Mutating a minibinder against a Uma2 family endonuclease

The target is a Uma2 family endonuclease from Clostridium perfringens.

Target sequence: MGVPDAKIYTLDEYNKLRESSKDLYEFIDGEIIKLWSPSTMHQTVALNLGMELKKYFSKSKCKVMLAPYDVFLSKDDIKTDVVIPDISVMCDKSGFDDKRYKGVPTLIGV

Starting binder sequence: GGLTREEAKELMERLRPAVAESDEPVKIGVARREDPGEPTPSDVTAFSISPDGVTEIPEDEFLGPVPAEQLDVPDGQRLFVLPARERQRQ

The two are predicted to dock like this:
Amino acid sequence: MGVPDAKIYTLDEYNKLRESSKDLYEFIDGEIIKLWSPSTMHQTVALNLGMELKKYFSKSKCKVMLAPYDVFLSKDDIKTDVVIPDISVMCDKSGFDDKRYKGVPTLIGV
Amino acid sequence: GGLTREEAKELMERLRPAVAESDEPVKIGVARREDPGEPTPSDVTAFSISPDGVTEIPEDEFLGPVPAEQLDVPDGQRLFVLPARERQRQ
Repeated sequence: MGVPDAKIYTLDEYNKLRESSKDLYEFIDGEIIKLWSPSTMHQTVALNLGMELKKYFSKSKCKVMLAPYDVFLSKDDIKTDVVIPDISVMCDKSGFDDKRYKGVPTLIGV
Repeated sequence: GGLTREEAKELMERLRPAVAESDEPVKIGVARREDPGEPTPSDVTAFSISPDGVTEIPEDEFLGPVPAEQLDVPDGQRLFVLPARERQRQ
């Protein structure tokens, strides 16, 4: 794909887009990135990974999360990337906020 | 929490069967800790996993296809983004 000129957005502009759209978007280094629906293969692999991760972490306080689930990679409310990983593991429960995680997860995959 | 390097490698080996149906190696980033159980990770280790093996990979191979010249910081918040899902710039 040719490299288009990228527009740089603020976190506030990203948040407003998410409030007004049902599509999933990531926010990385000021760029808004639209996510496509996962394929059958991605769904299968994500589920299998989730099962194994749940077993591995079953006796811990860690949570295993599947997409869609917003991860704000910093606790900074002004400057952060926002990702929506297919799978993630969070062992620091202080990052959980009602509908999102703020912080660096223990694991992100797929 | 993070995992020690040894714990991370062991987990990746356990995950190999889970990715058997993938056409491509699956990339997983793990916040690594020197001491298990600590809530704040001190480093990040990325892996490429397939049924045939586990390979530790450079962090910049873990992140998506965003060209480096479009990144705002030399060292930032991009520790855990996988290119497993197709992405389009807006």

All structures and outcomes here are computed predictions, untested by experiment.

The first candidate mutates binder Leu11 to Ala and Ile28 to Tyr. Leu11, in the first helix, rests against target Leu53, Tyr56 and Phe57, while Ile28, in the first strand, meets target Leu107. The calculation strongly disfavors the pair and finds no reliable placement for the binder. Alanine may leave a hydrophobic gap, or tyrosine may crowd the strand.

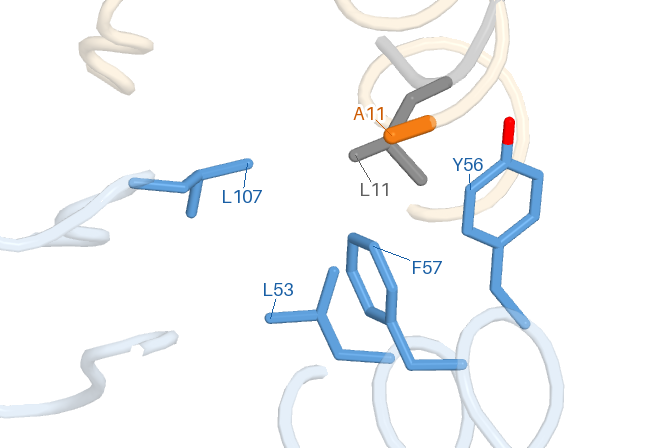
Binder Leu11 to Ala, with the old side chain gray, the new one orange, and target Leu53, Tyr56, Phe57 and Leu107 blue. Each close-up shows one of several predicted models, with close polar atoms joined by dashes; the text goes by what most predictions agree on, which may be fewer bonds.

The next candidate changes binder Leu11 to Arg, Ile28 to Glu, Arg85 to Gly and Gln90 to Glu. Arg85 contacts target Leu35, and the terminal Gln90 contacts target Tyr25, Ile32 and Lys34. Predicted affinity decreases sharply. The binding mode becomes uncertain, plausibly because charges at positions 11 and 28 are costly to bury against nonpolar partners.

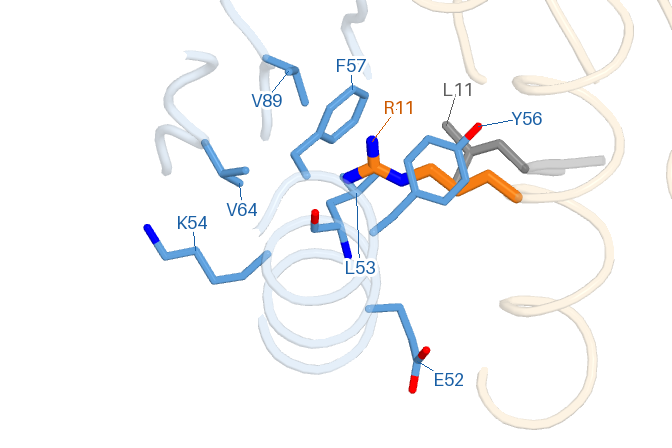
Binder Leu11 to Arg, overlaid on the earlier pose, near target Leu53, Tyr56 and Phe57.

Binder Leu11 to Glu is then paired with Ala84 to Gly. Ala84, in a loop, touches target Val110 and hydrogen-bonds through its backbone to target His42. The result is a large predicted loss, with no dependable pose. Glutamate probably suits the hydrophobic patch poorly, and glycine may loosen the loop.

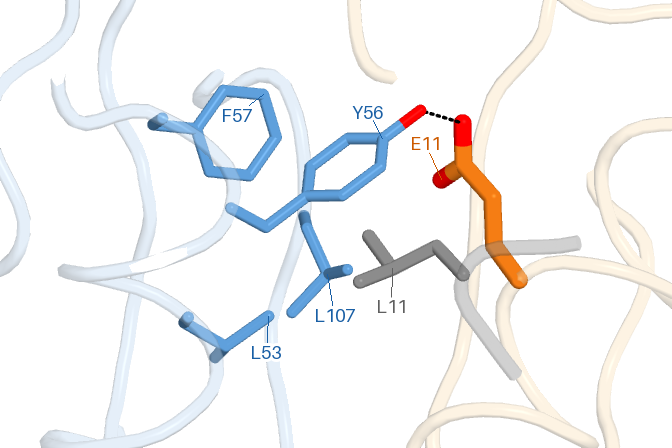
Binder Leu11 to Glu beside target Leu53, Tyr56 and Phe57.

Next come binder Glu21 to Asp, Lys27 to His and Gln90 to Leu. Glu21 grazes target Met41, Thr44 and Val45, while Lys27 and Gln90 form backbone hydrogen bonds with target Val110 and Ile32, respectively. The set is predicted to be tolerated, without gain, and is not kept. Both bonds survive a shift in pose, as main-chain bonds often can, although Leu90 loses target Lys34.

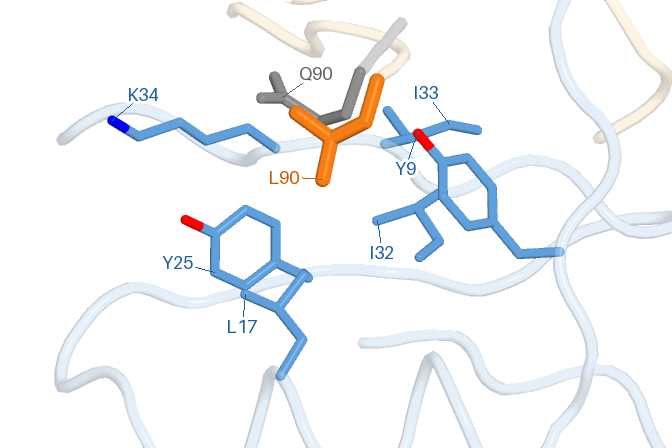
Binder Gln90 to Leu with target Tyr25, Ile32 and Lys34.

Another candidate combines binder Leu11 to Tyr, Arg14 to Leu, Leu15 to Tyr and Arg85 to Thr. On the same helix face as Leu11, Arg14 lies against target Tyr56, and Leu15 against target Leu49 and Leu53. This is predicted to be severely damaging. No convincing complex emerges, perhaps because two aromatic rings overfill space that fits leucines.

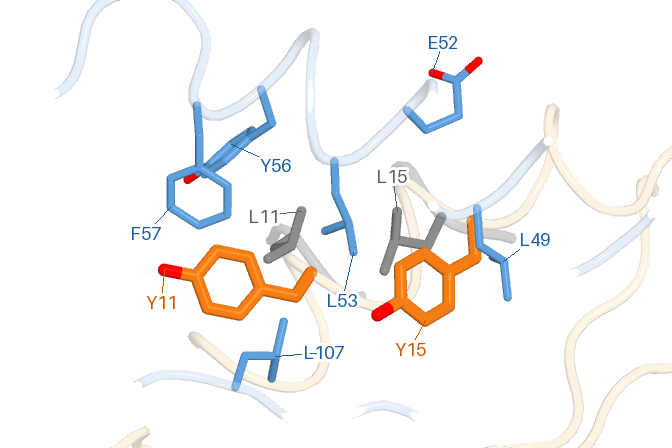
Binder Leu15 to Tyr and Leu11 to Tyr with target Leu49, Leu53, Tyr56 and Phe57.

Binder Leu11 to Tyr is also tried with Leu3 to Gln, at a loop position that skims target Phe57 and Thr106. The calculation disfavors it, and the placement is again unreliable. Since Leu3 is peripheral, the bulky tyrosine is the likelier cause.

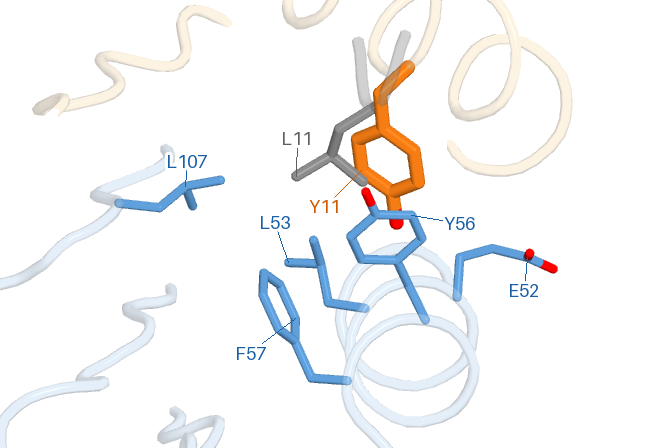
Binder Leu11 to Tyr beside target Leu53, Tyr56 and Phe57.

Three binder loop mutations follow: Val66 to Ile, Gln77 to Leu and Glu86 to Ala. Val66 has no stable partner, Gln77 brushes target Leu73, and Glu86 leans on target Trp36. Predicted affinity is essentially unchanged, so the starting design remains the running best. In a shifted pose, Ala86 makes a backbone hydrogen bond with target Trp36, suggesting that the glutamate side chain is dispensable.

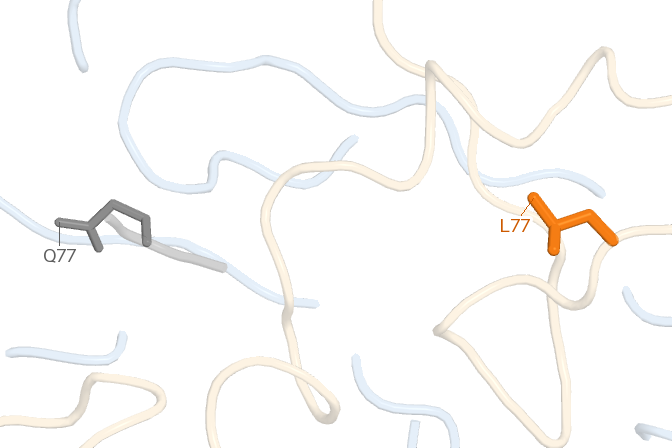
Binder Gln77 to Leu, with the old binder overlaid on the new pose.

The next set is binder Leu15 to His, Glu21 to Gln, Phe80 to Gln and Ala84 to Ser. Leu15 covers target Leu49 and Leu53, whereas Phe80, in the fourth strand, only grazes target Ile108. These mutations are predicted to diminish binding greatly. No trustworthy pose results, and making nonpolar side chains polar is a plausible reason.

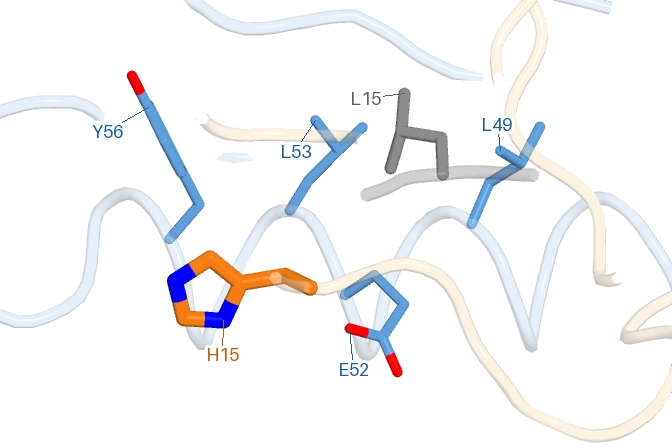
Binder Leu15 to His, overlaid on the earlier pose, near target Leu49, Glu52, Leu53 and Tyr56.

Binder Glu34 to Leu and Gln77 to Pro both alter loops. Glu34 has no lasting target contact, and Gln77 just reaches target Leu73. The calculation favors the pair, which becomes the running best. The pose shifts, but neither new residue steadily touches the target, so the contacts do not explain the gain.

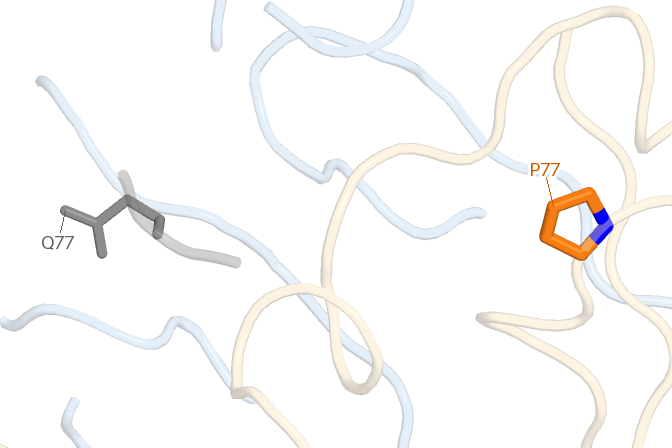
Binder Gln77 to Pro, with the old binder overlaid on the new pose.

Onto this design go binder Leu3 to Ile, Ala18 to Ile and Val44 to Leu. Only Ala18 sits firmly at the interface, against target Asn48 and Leu49. A large predicted loss follows. Ile18 additionally reaches target Glu52, but the binder moves, its Val19 leaving target Leu49 and its Asp23 leaving target Met41. The larger side chain may wedge the helices apart.

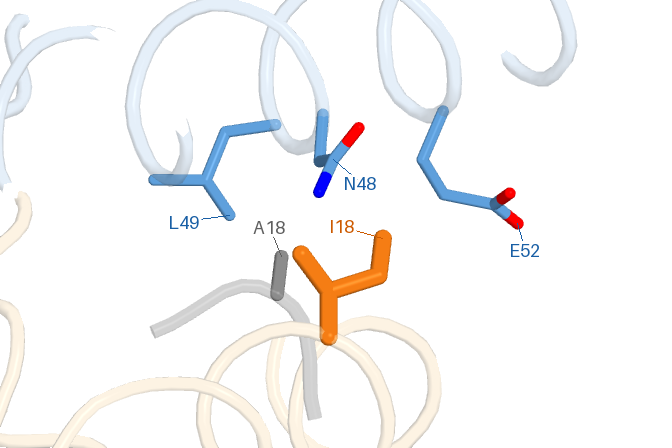
Binder Ala18 to Ile with target Asn48, Leu49 and Glu52.

Binder Ala18 to Lys comes with Pro65 to Leu and Arg87 to Leu. Pro65 skims target Asp29, while Arg87, in the fifth strand, forms a salt bridge with target Glu26 and lies along target Ile33 and Leu35. Predicted affinity decreases. Leu87 holds none of those contacts, and Lys18 trades target Leu49 for Glu52. Both the missing charge pair and extra bulk at position 18 could contribute.

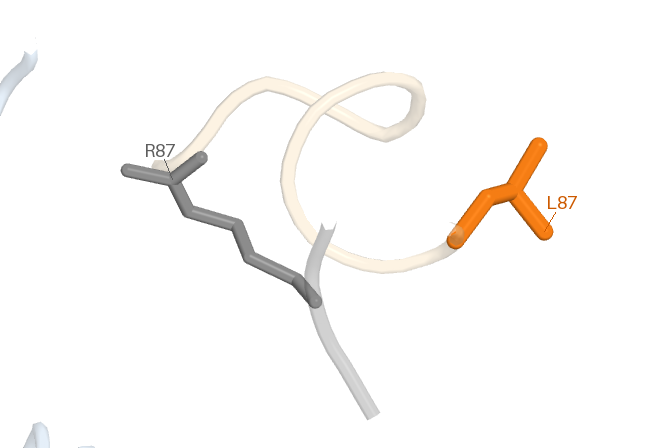
Binder Arg87 to Leu, with the old binder overlaid on the new pose.

The following candidate carries binder Leu11 to Ile, Lys27 to Ser and Pro41 to Val. Leu11 occupies its hydrophobic patch, Lys27 bonds to the backbone of target Val110, and Pro41 brushes target Val104. The combination is predicted to be damaging. Ile11 keeps target Tyr56 and Phe57 but misses Leu53, and Ser27 lacks the backbone bond. Shape, as well as hydrophobicity, seems to matter at position 11.

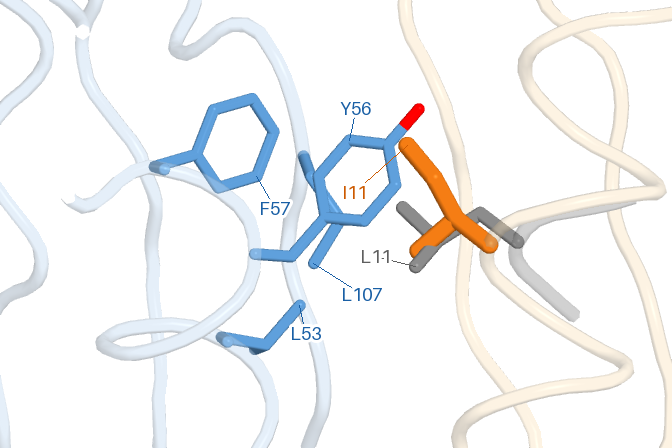
Binder Leu11 to Ile beside target Leu53, Tyr56 and Phe57.

Binder Leu11 to Ala now accompanies Gly29 to Asp. Gly29, in the first strand, pairs with the backbone of target Ile108. Predicted affinity decreases steeply, and the binder cannot be placed with confidence. Alanine may underfill the helical patch, while aspartate brings charge toward a nonpolar surface.

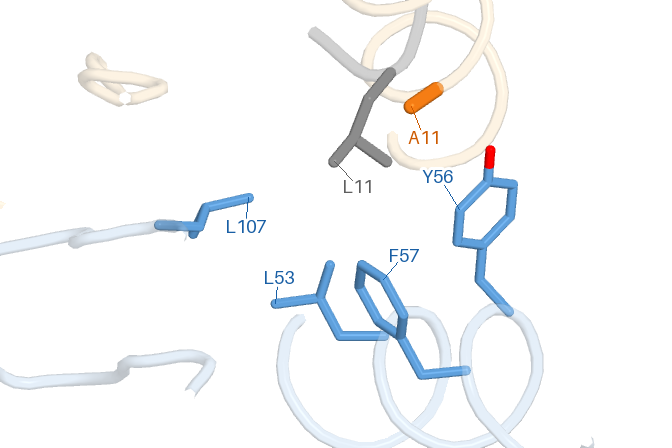
Binder Leu11 to Ala with target Leu53, Tyr56, Phe57 and Leu107.

Next are binder Val66 to Ile, Gln70 to Arg, Arg78 to Val and Pro83 to Ile. Pro83 grazes target Val110, and the others have no stable partners. The set is predicted to boost binding and becomes the running best. In a shifted pose, Ile83 nestles among target His42, Val45, Ala46 and Leu49, and its backbone hydrogen-bonds to target Asp86. Unlike proline, isoleucine has a backbone NH to donate, and its side chain suits this largely nonpolar site.

Meanwhile, binder Val78 meets target Val104 and Pro105, Ile66 meets target Ile28 and Leu73, and Arg70 forms salt bridges with target Asp29 and Asp81. Together these apparently outweigh the backbone bonds lost at binder Lys27 and Gly29, though no single mutation can be credited.

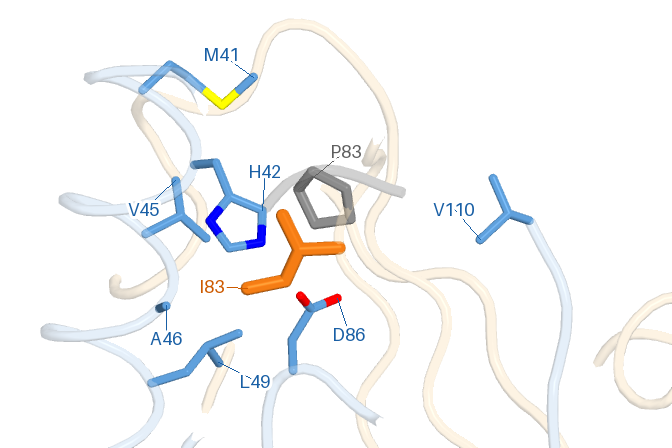
Binder Pro83 to Ile among target His42, Val45, Ala46, Leu49 and Asp86.

The next candidate makes binder Pro67 to Asp, Pro77 to Lys, Leu79 to Arg and Phe80 to Tyr. Phe80 now rests on target Val104, Pro105 and Leu107, while Pro77 and Leu79 lightly touch target Cys91 and Val89, respectively. It is disfavored by the calculation. None of the new residues holds a contact, and the first strand regains its earlier backbone bonds. Added polarity may dislodge the fourth strand.

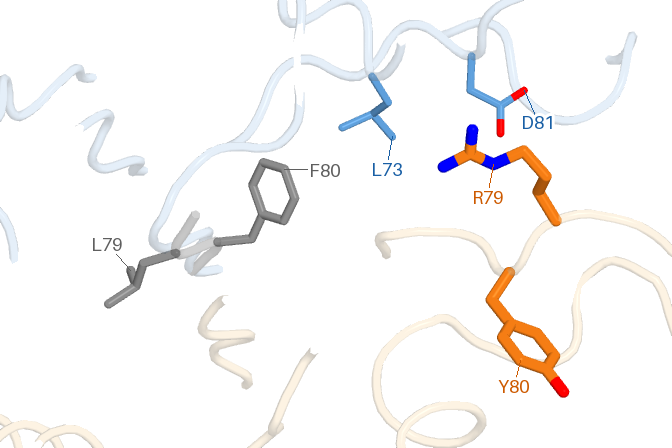
Binder Phe80 to Tyr and Leu79 to Arg, with the old binder overlaid on the new pose, near target Leu73 and Asp81.

Binder Ser22 to Asn, Leu71 to Ala, Phe80 to Met and Arg85 to Lys are tested together. The first two positions make only glancing contacts, Phe80 has its nonpolar partners, and Arg85 touches target Leu35, Pro38 and His42 while hydrogen-bonding to the backbone of target Trp36. The predicted loss is large. The pose changes, Met80 disengages, and Lys85 turns to target Glu26, Ile84 and Val110. Preserving hydrophobicity and charge seems insufficient without the flat ring and arginine's hydrogen-bonding geometry.

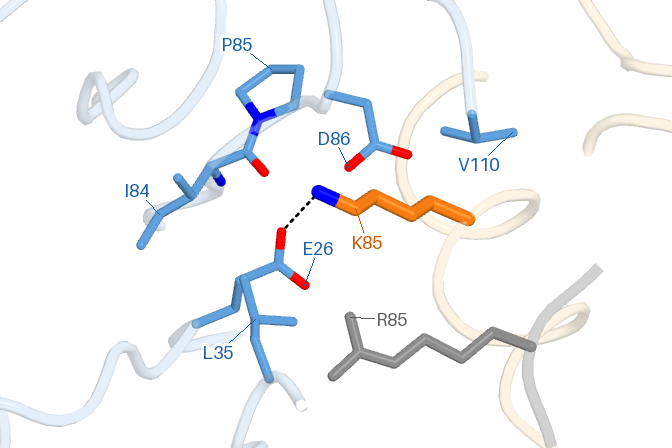
Binder Arg85 to Lys, with the old binder overlaid on the new pose, near target Glu26, Leu35, Ile84 and Val110.

Then come binder Gly29 to Phe, Asp43 to Ser and Gln88 to Glu. Gly29 and Asp43 currently lack steady partners, while Gln88 hydrogen-bonds with target Lys34 and Trp36. The candidate is predicted to be advantageous and becomes the running best. Phe29 covers target Leu107 and Val110, Ser43 skims target Pro105, and Glu88 keeps the glutamine's contacts. The new hydrophobic packing is a plausible explanation, though not isolated, and binder Arg70 loses its salt bridge to target Asp29.

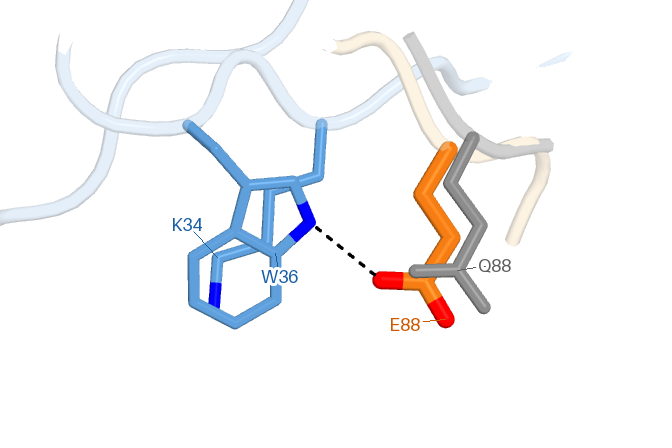
Binder Gln88 to Glu with target Lys34 and Trp36.

Another set is binder Pro74 to Lys, Phe80 to Tyr and Arg89 to Phe. Pro74 touches target Asp92 and Val104, Phe80 is surrounded by target Val71, Leu73, Pro85, Ser88, Val104 and Leu107, and Arg89 pairs with target Glu31. The calculation strongly disfavors it. Lys74 and Tyr80 lose their hold as the pose shifts, and Phe89 touches target Glu31 and Ile33 without a salt bridge. The mostly nonpolar pocket may not accommodate tyrosine's hydroxyl.

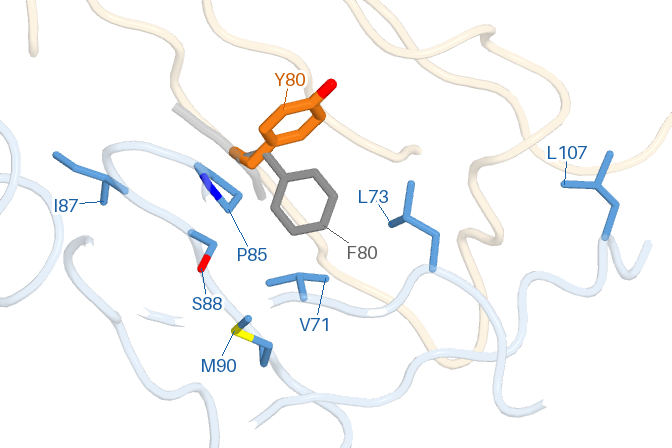
Binder Phe80 to Tyr with target Val71, Leu73, Pro85, Ser88 and Leu107.

Binder Glu21 to Asp, Ser22 to Ala, Phe29 to Lys and Asp75 to Pro form another candidate. The first two positions graze target Met41 and Val45, Phe29 lies on target Leu107 and Val110, and the Asp75 backbone bonds to target Asp92. The mutations are predicted to diminish binding. Asp21 settles against target Thr44, but Lys29 and Pro75 make no stable contacts. Lysine probably cannot replace the ring's packing, and proline may disrupt the loop's hydrogen bonding.

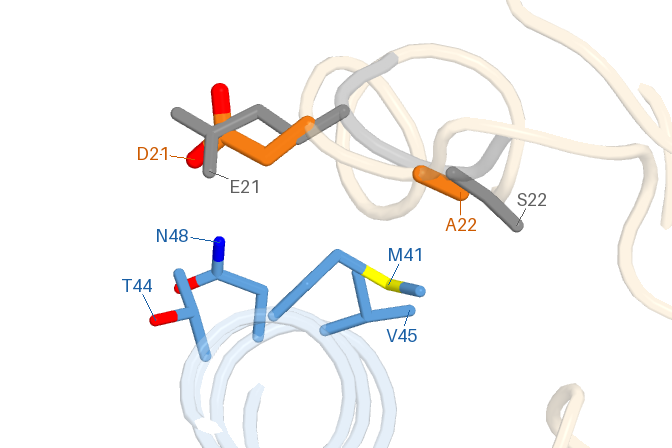
Binder Glu21 to Asp and Ser22 to Ala near target Met41, Thr44, Val45 and Asn48.

The best design overall carries Gly29 to Phe, Glu34 to Leu, Asp43 to Ser, Val66 to Ile, Gln70 to Arg, Gln77 to Pro, Arg78 to Val, Pro83 to Ile and Gln88 to Glu. It shows a large predicted gain over the start, with a confidently modelled interface.

Final binder sequence: GGLTREEAKELMERLRPAVAESDEPVKIFVARRLDPGEPTPSSVTAFSISPDGVTEIPEDEFLGPIPAERLDVPDGPVLFVLIARERERQ

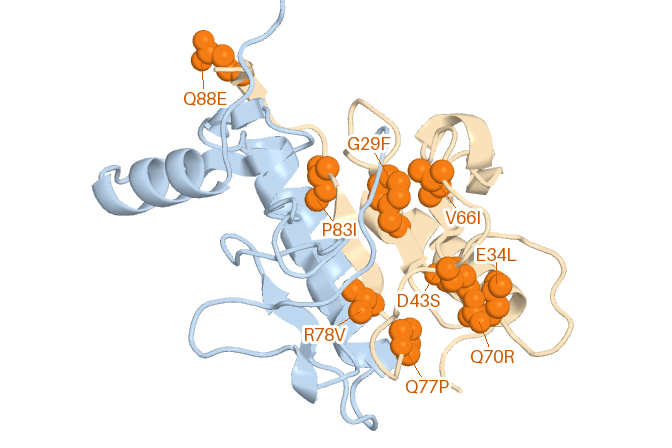
The final complex, with the target pale blue, the binder pale orange and side chains that differ from the start as orange spheres.

For this target, the predictions favor closely fitted hydrophobic side chains, although each preference is inferred from grouped mutations. On the binder's helix, they favor leucines at 11 and 15 against target Leu49, Leu53, Tyr56 and Phe57, with a small alanine at 18. In the final pose, they favor Phe29 over target Leu107 and Val110, Val78 on target Val104, Phe80 in its nonpolar pocket, and Ile83 beside target Val45 and Ala46. Along the binder's tail, arginines at 85, 87 and 89 complement target Asp86, Glu26 and Glu31, while positions 86, 88 and 90 bond through the backbone and accept some variation. The predictions argue against charging or reshaping the helix leucines, enlarging Ala18, putting charge at 29, replacing Phe80 even with tyrosine or methionine, and giving up the tail's arginines.